The starting design is a 94-residue minibinder that rests its third and fourth helices, along with a nearby loop, against a putative gamma-glutamylcyclotransferase from Actinomycetes. All structures and effects on binding here are computed, and none of the binders has been made or assayed.

Target sequence: MSSLFVYGTLCFPEVALALLGRLPRSRPAAVAGWRAAALPGRVYPGLVPAAVPTALVAGRVLSGLSPRERAVLDAFEGDEYEARRVVLVDGRSASVYVWRDVTAALDQTWDADAFAAAQLPAFVSRISRRPRS

Starting design: MSLEKDKKELVKLFKKAVKARKKYRKDPSEKNRKKLEKAKKELKKKFHKWNESVNWEGFGDMTPEELNQFLSRLVDKGSLDLLEQFLDDIIKNQ

Structure prediction before any mutation:
């Protein structure tokens, strides 16, 4: 039904597993005219408009999410993000969580490799409620 | 059933790799580094062979390198619960 383009922490299988209890079907995708900005004091990114229309953000389109699963992801993203419809590079439409406070976003692009190396395990532990991880 | 037998072997290989990682963290000798890399390699090899035999469409466009990085991250954190959840989801959808 509704497709969701993800570009940050939800691109990691560990995060999707921890939040949803399964890996949803997904495909590589990209959106133009945006950037995945680093955010002050946060290990996760925000999607904000880019200065140039050719700027690309690589990510994945998640499909087959139930309404309950979308509610879990909406709650995970919280009120700092807004869901917006976008047209992907391949011409398909998808929803994406965009960062609301554009002026707070840093000039640096979010570094997914650095996140995976340094923050991802602790991040997964924080979003998990099970005491025996 | 073949799928449950394969899951048990994958879990066994995962636990072996986690044990090797714990030992390497306590004693980062070249010997222990080689044991860790061998255990990770055995897990990855078995998983890729199993993956060829199952109809898995989850993060289905994961390249072999991305899958290896995912498995390595699970070993490095000792995330047995996530591994089992991952394998159970694959088996449930066969």
């Amino acid at each position: 039904m509704s497709s969701l383009f993800v570009y940050g922490t939800l691109c990691f299988p560990e995060v999707a597993l921890a939040l949803l209890g399964r890996l949803p079907r997904s495909r590589p995708a990209a959106v133009a005219g945006w950037r995945a900005a680093a955010l002050p004091g946060r290990v996760y990114p925000g999607l904000v408009p880019a200065a140039v229309p050719t700027a690309l953000v690589a990510g994945r389109v998640l499909s087959g999410l139930s309404p309950r699963e979308r509610a879990v992801l909406d709650a995970f993203e919280g009120d700092e993000y807004e869901a917006r419809r976008v047209v992907l590079v391949d011409g398909r439409s998808a929803s994406v969580y965009v960062w609301r406070d554009v002026t707070a976003a840093l000039d640096q692009t979010w570094d997914a490799d650095a996140f995976a190396a340094a923050q991802l395990p602790a991040f997964v532990s924080r979003i998990s409620r099970r005491p025996r991880s | 059933m073949s799928l449950e037998k394969d899951k048990k072997e994958l879990v066994k290989l995962f636990k072996k790799a986690v044990k090797a990682r714990k030992k390497y963290r306590k004693d980062p000798s070249e010997k222990n580094r080689k044991k860790l890399e061998k255990a990770k390699k055995e897990l990855k090899k078995k998983f890729h062979k199993w993956n060829e035999s199952v109809n898995w469409e989850g993060f289905g466009d994961m390249t072999p390198e991305e899958l290896n990085q995912f498995l390595s991250r699970l070993v490095d954190k000792g995330s047995l619960d996530l591994l089992e959840q991952f394998l159970d989801d694959i088996i449930k959808n066969q």

From the binder's third helix, Phe70 lies against the target's Pro13, Glu14 and Leu17, Arg73 forms a salt bridge with Glu14, and Lys77 leans on Pro121. From the fourth, Leu82, Gln85, Phe86 and Asp89 meet the target's Glu14, Gly21, Leu23 and Arg22, respectively. In the loop, Glu57 and Asp61 pair with the target's Arg25 and Arg27. Each round mutates the binder and is compared with the working design, the best one so far.

We begin with Asp61Pro/Arg73Leu. Asp61 pairs with the target's Arg27, while Arg73 bridges to Glu14 and rests on Phe12 and Leu120. The variant is expected to be a much weaker binder and is dropped. It has no reliable modelled pose, so its new contacts are unknown. Neither replacement can form a salt bridge, and proline also restricts the loop backbone, so either could be responsible.

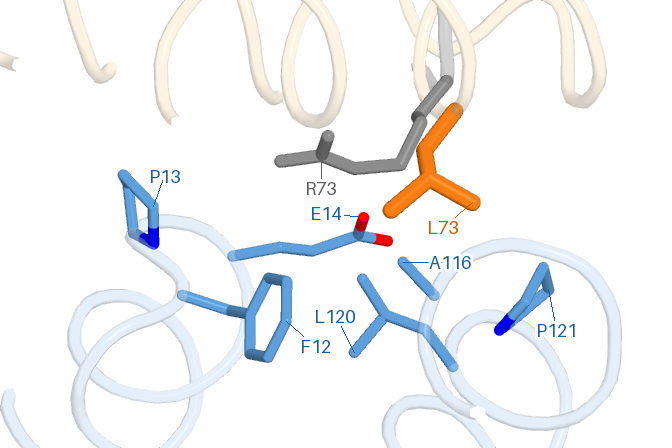
Arg73Leu near the target's Phe12, Glu14 and Leu120, with the old side chain gray, the new one orange and target residues blue. In every panel, a dashed line is a polar contact in that particular model; a bond that most other predictions lack is treated as absent in the text.

Round 2 makes Arg73Val/Phe86Tyr, changing the partner of the target's Glu14 and the ring that covers its Leu23. This pair scores far below the working design, and its placement is uncertain. Valine lacks arginine's reach and charge, while tyrosine may push a hydroxyl into a nonpolar contact.

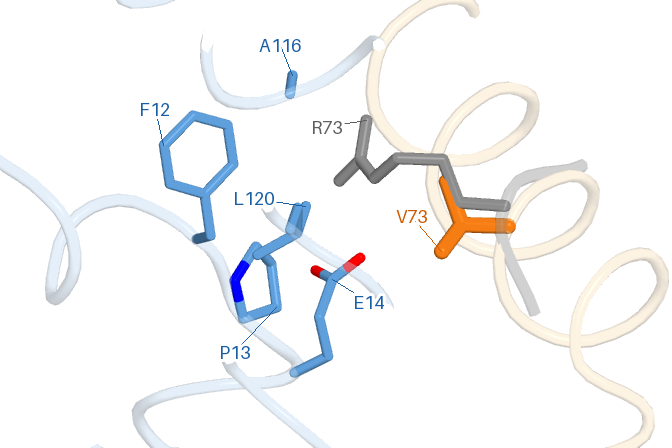
Arg73Val with the target's Phe12, Glu14 and Leu120.

Phe70Arg/Arg73Phe exchanges the ring over the target's Pro13, Glu14 and Leu17 with the charge that pairs with Glu14. The swap is predicted to destabilize the complex greatly, and no trustworthy pose emerges. Since the composition is unchanged, the position of each group appears to matter.

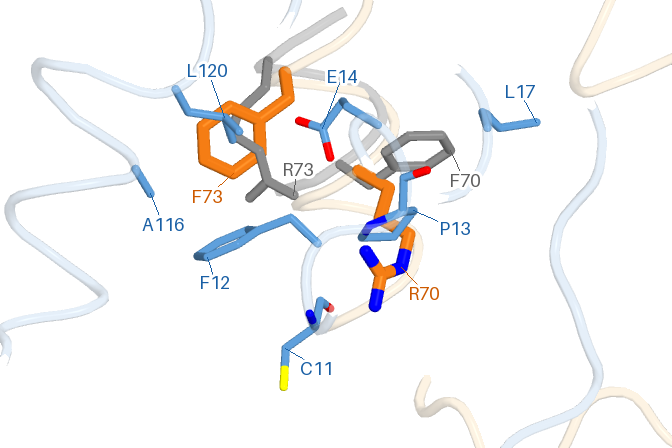
Phe70Arg/Arg73Phe, laid onto the earlier design's pose, near the target's Pro13, Glu14 and Leu17.

In round 4, Phe70Tyr/Gln85Met alters that same ring and the glutamine lying on the target's Gly21. These mutations are expected to hurt badly. The model cannot place the variant with confidence. Tyrosine adds only a hydroxyl, so the site around Phe70 may be a close fit, although the methionine could also be the cause.

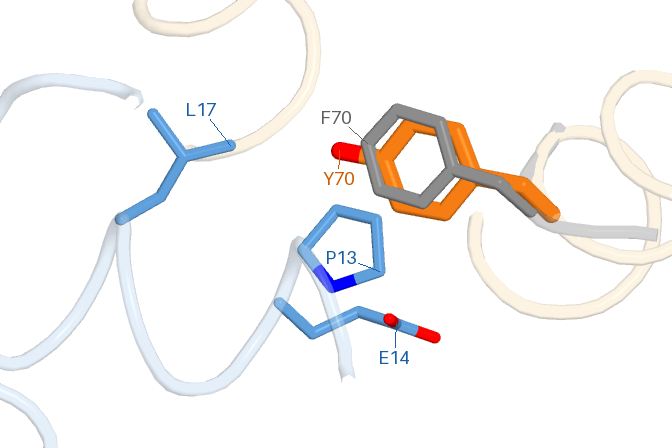
Phe70Tyr with the target's Pro13, Glu14 and Leu17.

Next comes Arg73Thr/Leu74Met. Arg73 holds the salt bridge to the target's Glu14, which Leu74 only grazes. A far weaker binder is expected, with no dependable pose. Threonine is polar but short and neutral, and probably cannot replace either the ion pair or the packing along arginine's carbon chain.

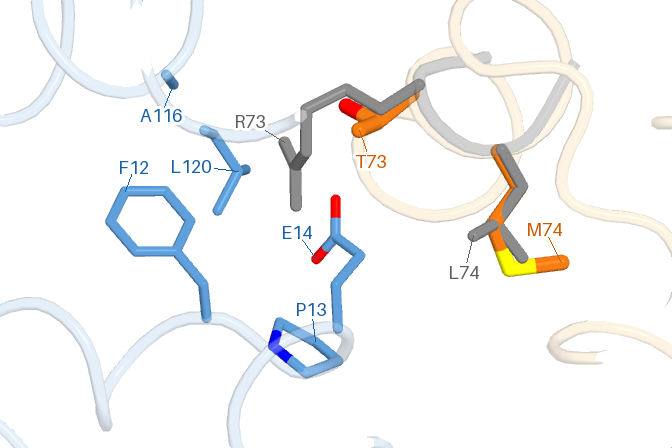
Arg73Thr/Leu74Met, laid onto the earlier design's pose, beside the target's Phe12, Glu14 and Leu120.

Round 6 tries Trp56Phe/Asp89Thr. Trp56 has no consistent contact with the target, and Asp89 lies against its Arg22. The result scores below the working design. Phe56 likewise makes no lasting contact, and Thr89 merely brushes the target's Gly21, Arg22 and Leu23. Looser packing and the loss of an acid near arginine may explain this, though the smaller ring could also affect the binder's own fold.

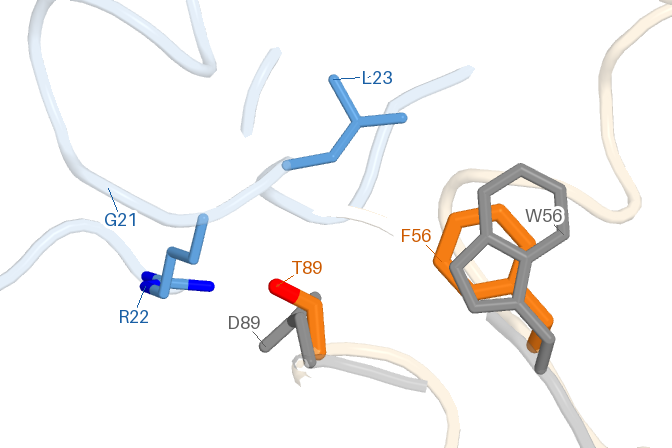
Asp89Thr/Trp56Phe with the target's Gly21, Arg22 and Leu23.

Gly58Ala/Arg73Gln changes a loop glycine that skims the target's Leu23 and Arg25, together with the arginine paired to Glu14. A large destabilization of the complex is predicted, and the pose is unresolved. Glutamine keeps some length and can donate hydrogen bonds, but carries no charge. Alanine may also restrict a bend that glycine allows.

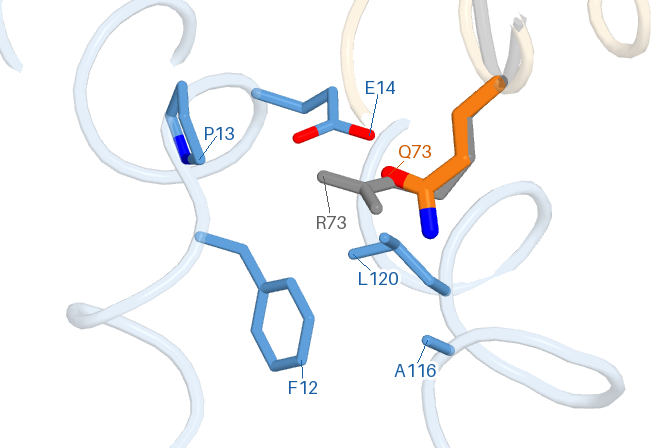
Arg73Gln, laid onto the earlier design's pose, near the target's Phe12, Glu14 and Leu120.

Round 8 introduces aromatic rings with Glu57Tyr/Leu82Phe. Glu57 forms a salt bridge with the target's Arg25, and Leu82 sits against Glu14. The pair is expected to hurt severely and yields no credible arrangement of the complex. Tyrosine gives up the ion pair, and phenylalanine may be the wrong shape for leucine's space.

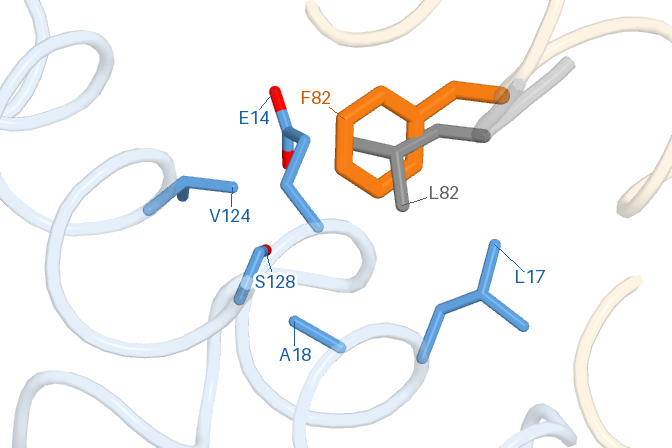
Leu82Phe with the target's Glu14, Leu17 and Ala18.

With Phe70Gln/Leu82Ser, polar groups replace the ring on the target's Pro13, Glu14 and Leu17 and the leucine beside Glu14. The variant falls far below the working design in score. Its contacts cannot be read reliably, but both mutations remove nonpolar bulk that probably shields this target helix from water.

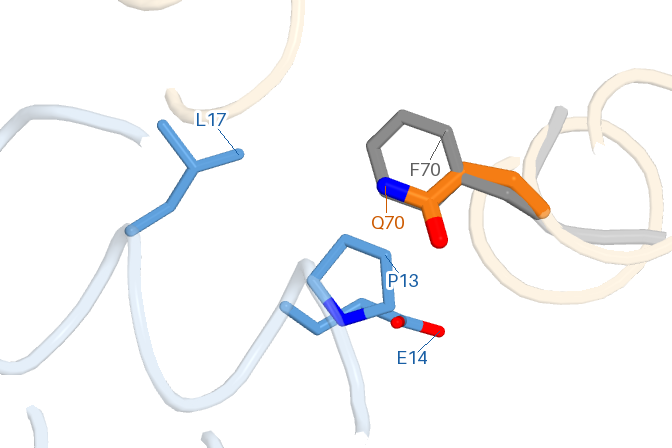
Phe70Gln, laid onto the earlier design's pose, beside the target's Pro13, Glu14 and Leu17.

Round 10, Phe59Trp/Leu74Phe, enlarges residues that make only glancing contact, Phe59 with the target's Leu23 and Leu74 with its Glu14. This is expected to be a much weaker binder, and it finds no convincing pose. The old contacts do not explain so large an effect. Bigger rings might crowd the interface or the binder itself.

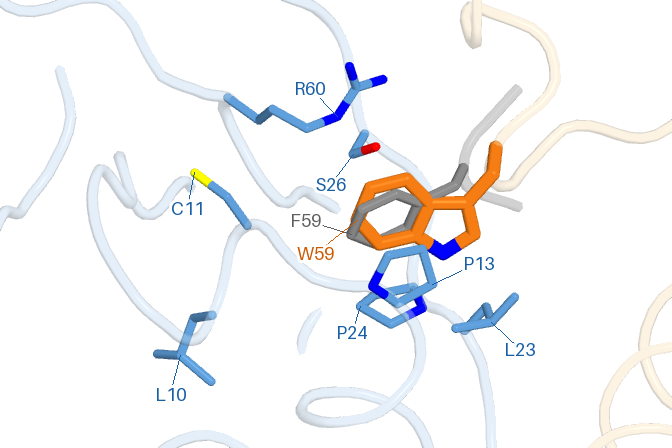
Phe59Trp near the target's Pro13, Leu23 and Arg60.

Gly58Tyr/Phe70Lys replaces the glycine at the edge of the target's Leu23 and Arg25, and the ring over Pro13, Glu14 and Leu17. The mutations are predicted to destabilize the complex sharply, leaving its geometry in doubt. Lysine could in principle pair with Glu14, but offers no broad nonpolar face, and tyrosine adds bulk where there was no side chain.

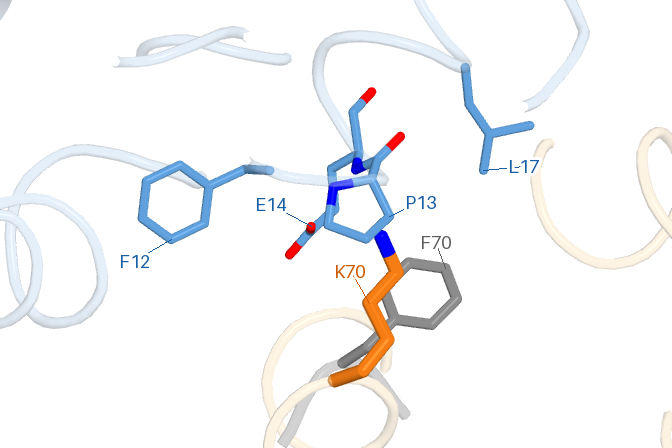
Phe70Lys, laid onto the earlier design's pose, with the target's Pro13, Glu14 and Leu17.

Round 12 combines Gly58Asp/Arg73Ile, at the light contact with the target's Leu23 and Arg25 and the salt bridge to Glu14. It scores far below the working design, without a reliable pose. Every neutral replacement for Arg73 has now fared poorly, which suggests that its charge and reach matter, although each came with a second mutation.

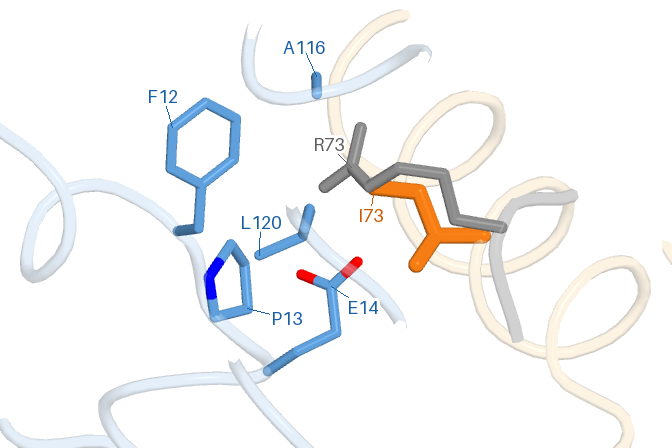
Arg73Ile, laid onto the earlier design's pose, near the target's Phe12, Glu14 and Leu120.

In Asp61Ser/Lys77Arg, the outgoing aspartate pairs with the target's Arg27 and the lysine rests on Pro121. Predicted binding is about the same, so the starting sequence remains the working design. Ser61 hydrogen bonds to the backbone of the target's Ser26, while Arg77 keeps the Pro121 contact and adds a salt bridge to Glu14. These gains may offset the lost pairing with Arg27, or that pairing may contribute little.

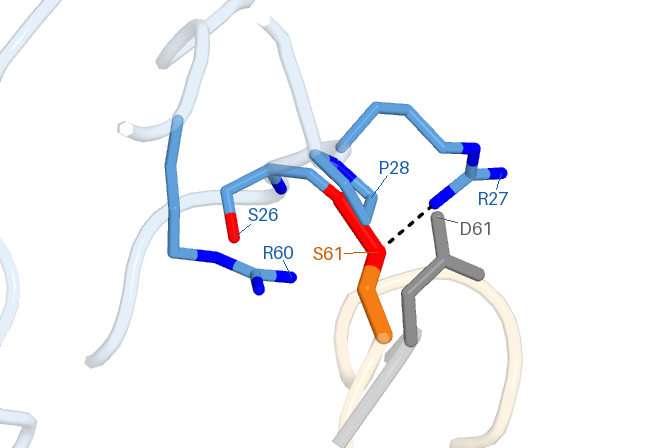
Asp61Ser with the target's Ser26, Arg27 and Arg60.

Round 14 makes Phe59Val/Gln85Leu. Phe59 just reaches the target's Leu23, and Gln85 lies on Gly21. The variant is expected to be a much stronger binder and becomes the working design. Val59 has no stable target contact, and Leu85 lightly touches Leu17 and Gly21, so direct contacts hardly explain the gain. Elsewhere, the binder's Asp61 now packs against the target's Arg25 and forms a salt bridge with it. Removing the ring may let the loop settle, and leucine suits both a helix and nonpolar neighbors, but the effects cannot be separated.

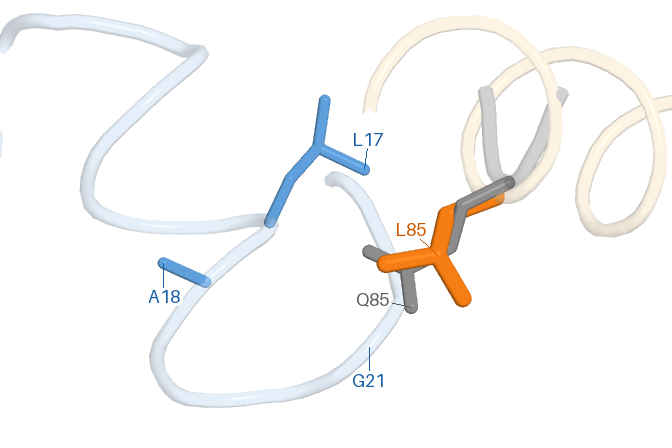
Gln85Leu with the target's Leu17, Ala18 and Gly21.

On this background comes Glu57Arg/Leu82Pro. Glu57 holds the target's Arg25 through packing, a salt bridge and a backbone hydrogen bond, and Leu82 lies against Glu14. The pair is expected to hurt greatly and is discarded. Arg57 still packs on Arg25, but brings positive charge close to the target's Arg22, while Pro82 only grazes Leu17. Repulsion, lost packing and proline's distortion of the helix are all plausible causes.

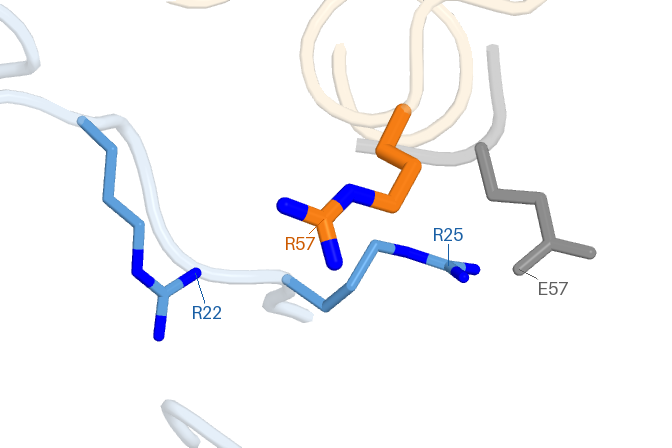
Glu57Arg beside the target's Arg22 and Arg25.

Round 16, Glu57Asp/Phe70Ile, shortens the acid paired with the target's Arg25 and replaces the ring on Pro13, Glu14 and Leu17. The complex is predicted to be strongly destabilized, and its pose is uncertain. Charge and nonpolar character are both preserved, so reach at position 57 or shape at position 70 probably matters too.

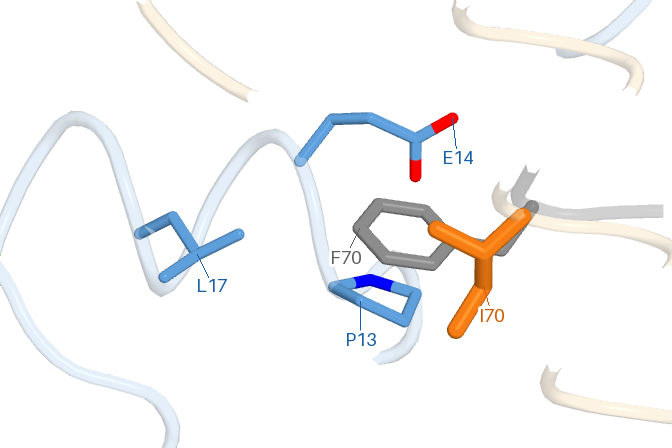
Phe70Ile with the target's Pro13, Glu14 and Leu17.

Glu66Asp/Leu82Gly trims a glutamate that bridges to the target's Arg60 and removes the side chain lying on Glu14. It scores far below the working design, with no trustworthy placement. Aspartate may not reach the arginine, while glycine probably leaves a gap and loosens the helix.

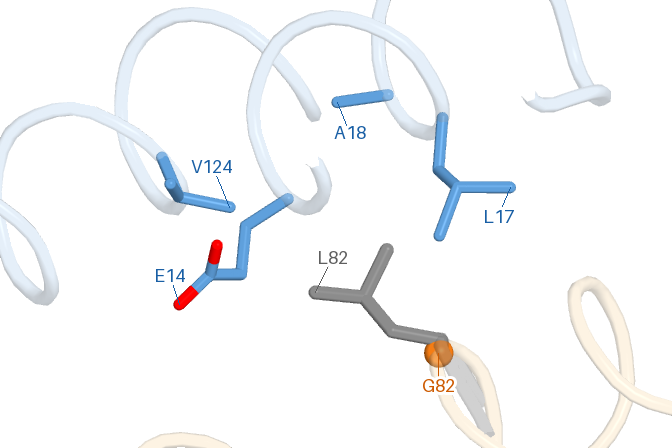
Leu82Gly near the target's Glu14, Leu17 and Ala18.

Round 18 tests Val59Glu/Met62Tyr. Val59 has no regular partner on the target, and Met62 brushes its Pro13 and Leu23. These mutations are predicted to stabilize the complex, and both enter the working design. Tyr62 packs against the target's Pro13, Leu23 and Arg60, and Glu59 lightly touches Arg25, although the binder's Glu66 loses its bridge to Arg60. The ring plausibly fills space that methionine only bordered, and the added acid may suit this arginine-rich surface.

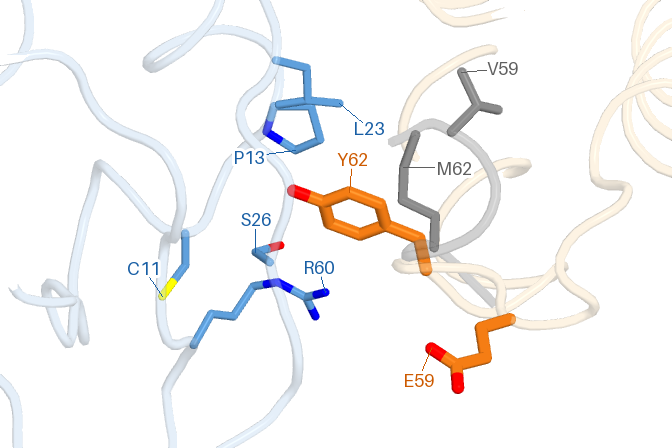
Met62Tyr/Val59Glu with the target's Pro13, Leu23 and Arg60.

Tyr62Lys/Lys77Leu replaces that ring on the target's Pro13, Leu23 and Arg60, along with a lysine that rests on Pro121 and hydrogen bonds to Ser125. A weaker binder is expected, and the mutations are not kept. Lys62 retains Pro13 and hydrogen bonds to the target's Ser26, but puts like charge near Arg60. Leu77 packs on Pro121 and Val124 without the hydrogen bond. The binder's Arg73 and Leu82 gain packing on Glu14 and Ala18, respectively, yet Arg73 leaves Leu120 and Asp61 loses its bridge to Arg25. Repulsion and these losses probably outweigh the additions.

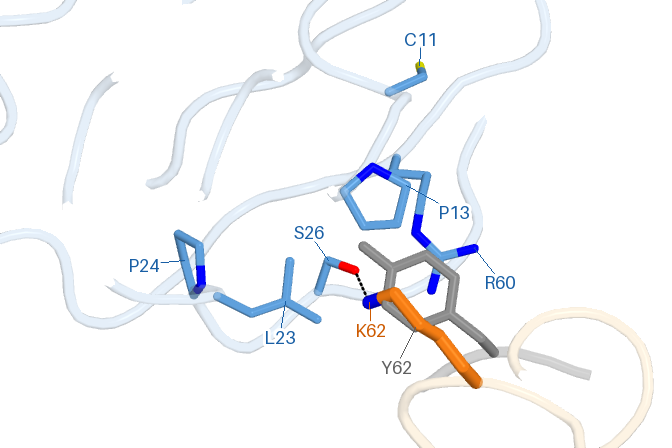
Tyr62Lys near the target's Pro13, Ser26 and Arg60.

The best design is therefore the one from round 18, which differs from the start by Phe59Glu/Met62Tyr/Gln85Leu. It is expected to be a much stronger binder than the starting design, and its interface is modelled with confidence.

Final design: MSLEKDKKELVKLFKKAVKARKKYRKDPSEKNRKKLEKAKKELKKKFHKWNESVNWEGEGDYTPEELNQFLSRLVDKGSLDLLELFLDDIIKNQ

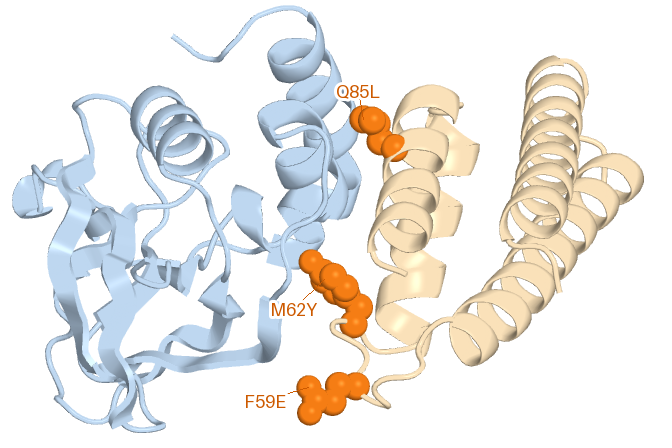
The whole final complex, with the target pale blue, the binder pale orange and side chains that differ from the start as orange spheres.

For this target, the predictions favor nonpolar packing around its Pro13, Leu17 and Leu23, supplied by the binder's Phe70, Phe86 and Tyr62, with Leu82 against Glu14 and Leu85 over Gly21. They favor long, positive side chains on the third helix: Arg73 pairs with the target's Glu14 and lies on Leu120, while Lys77 reaches Pro121 and Ser125, and arginine appears tolerable there too. Toward the target's arginines they favor acids, with Asp89 against Arg22 and Asp61 bridging to Arg25 while hydrogen bonding to Ser26 and Arg60.

The predictions argue against positive charge at binder positions 57 and 62, neutral replacements for Arg73, changes to the size or shape of Phe70 and Leu82, a side chain at Gly58, and a large ring at position 59. Because every round changes a pair of residues, these preferences are inferences, best supported where different replacements at one position point the same way.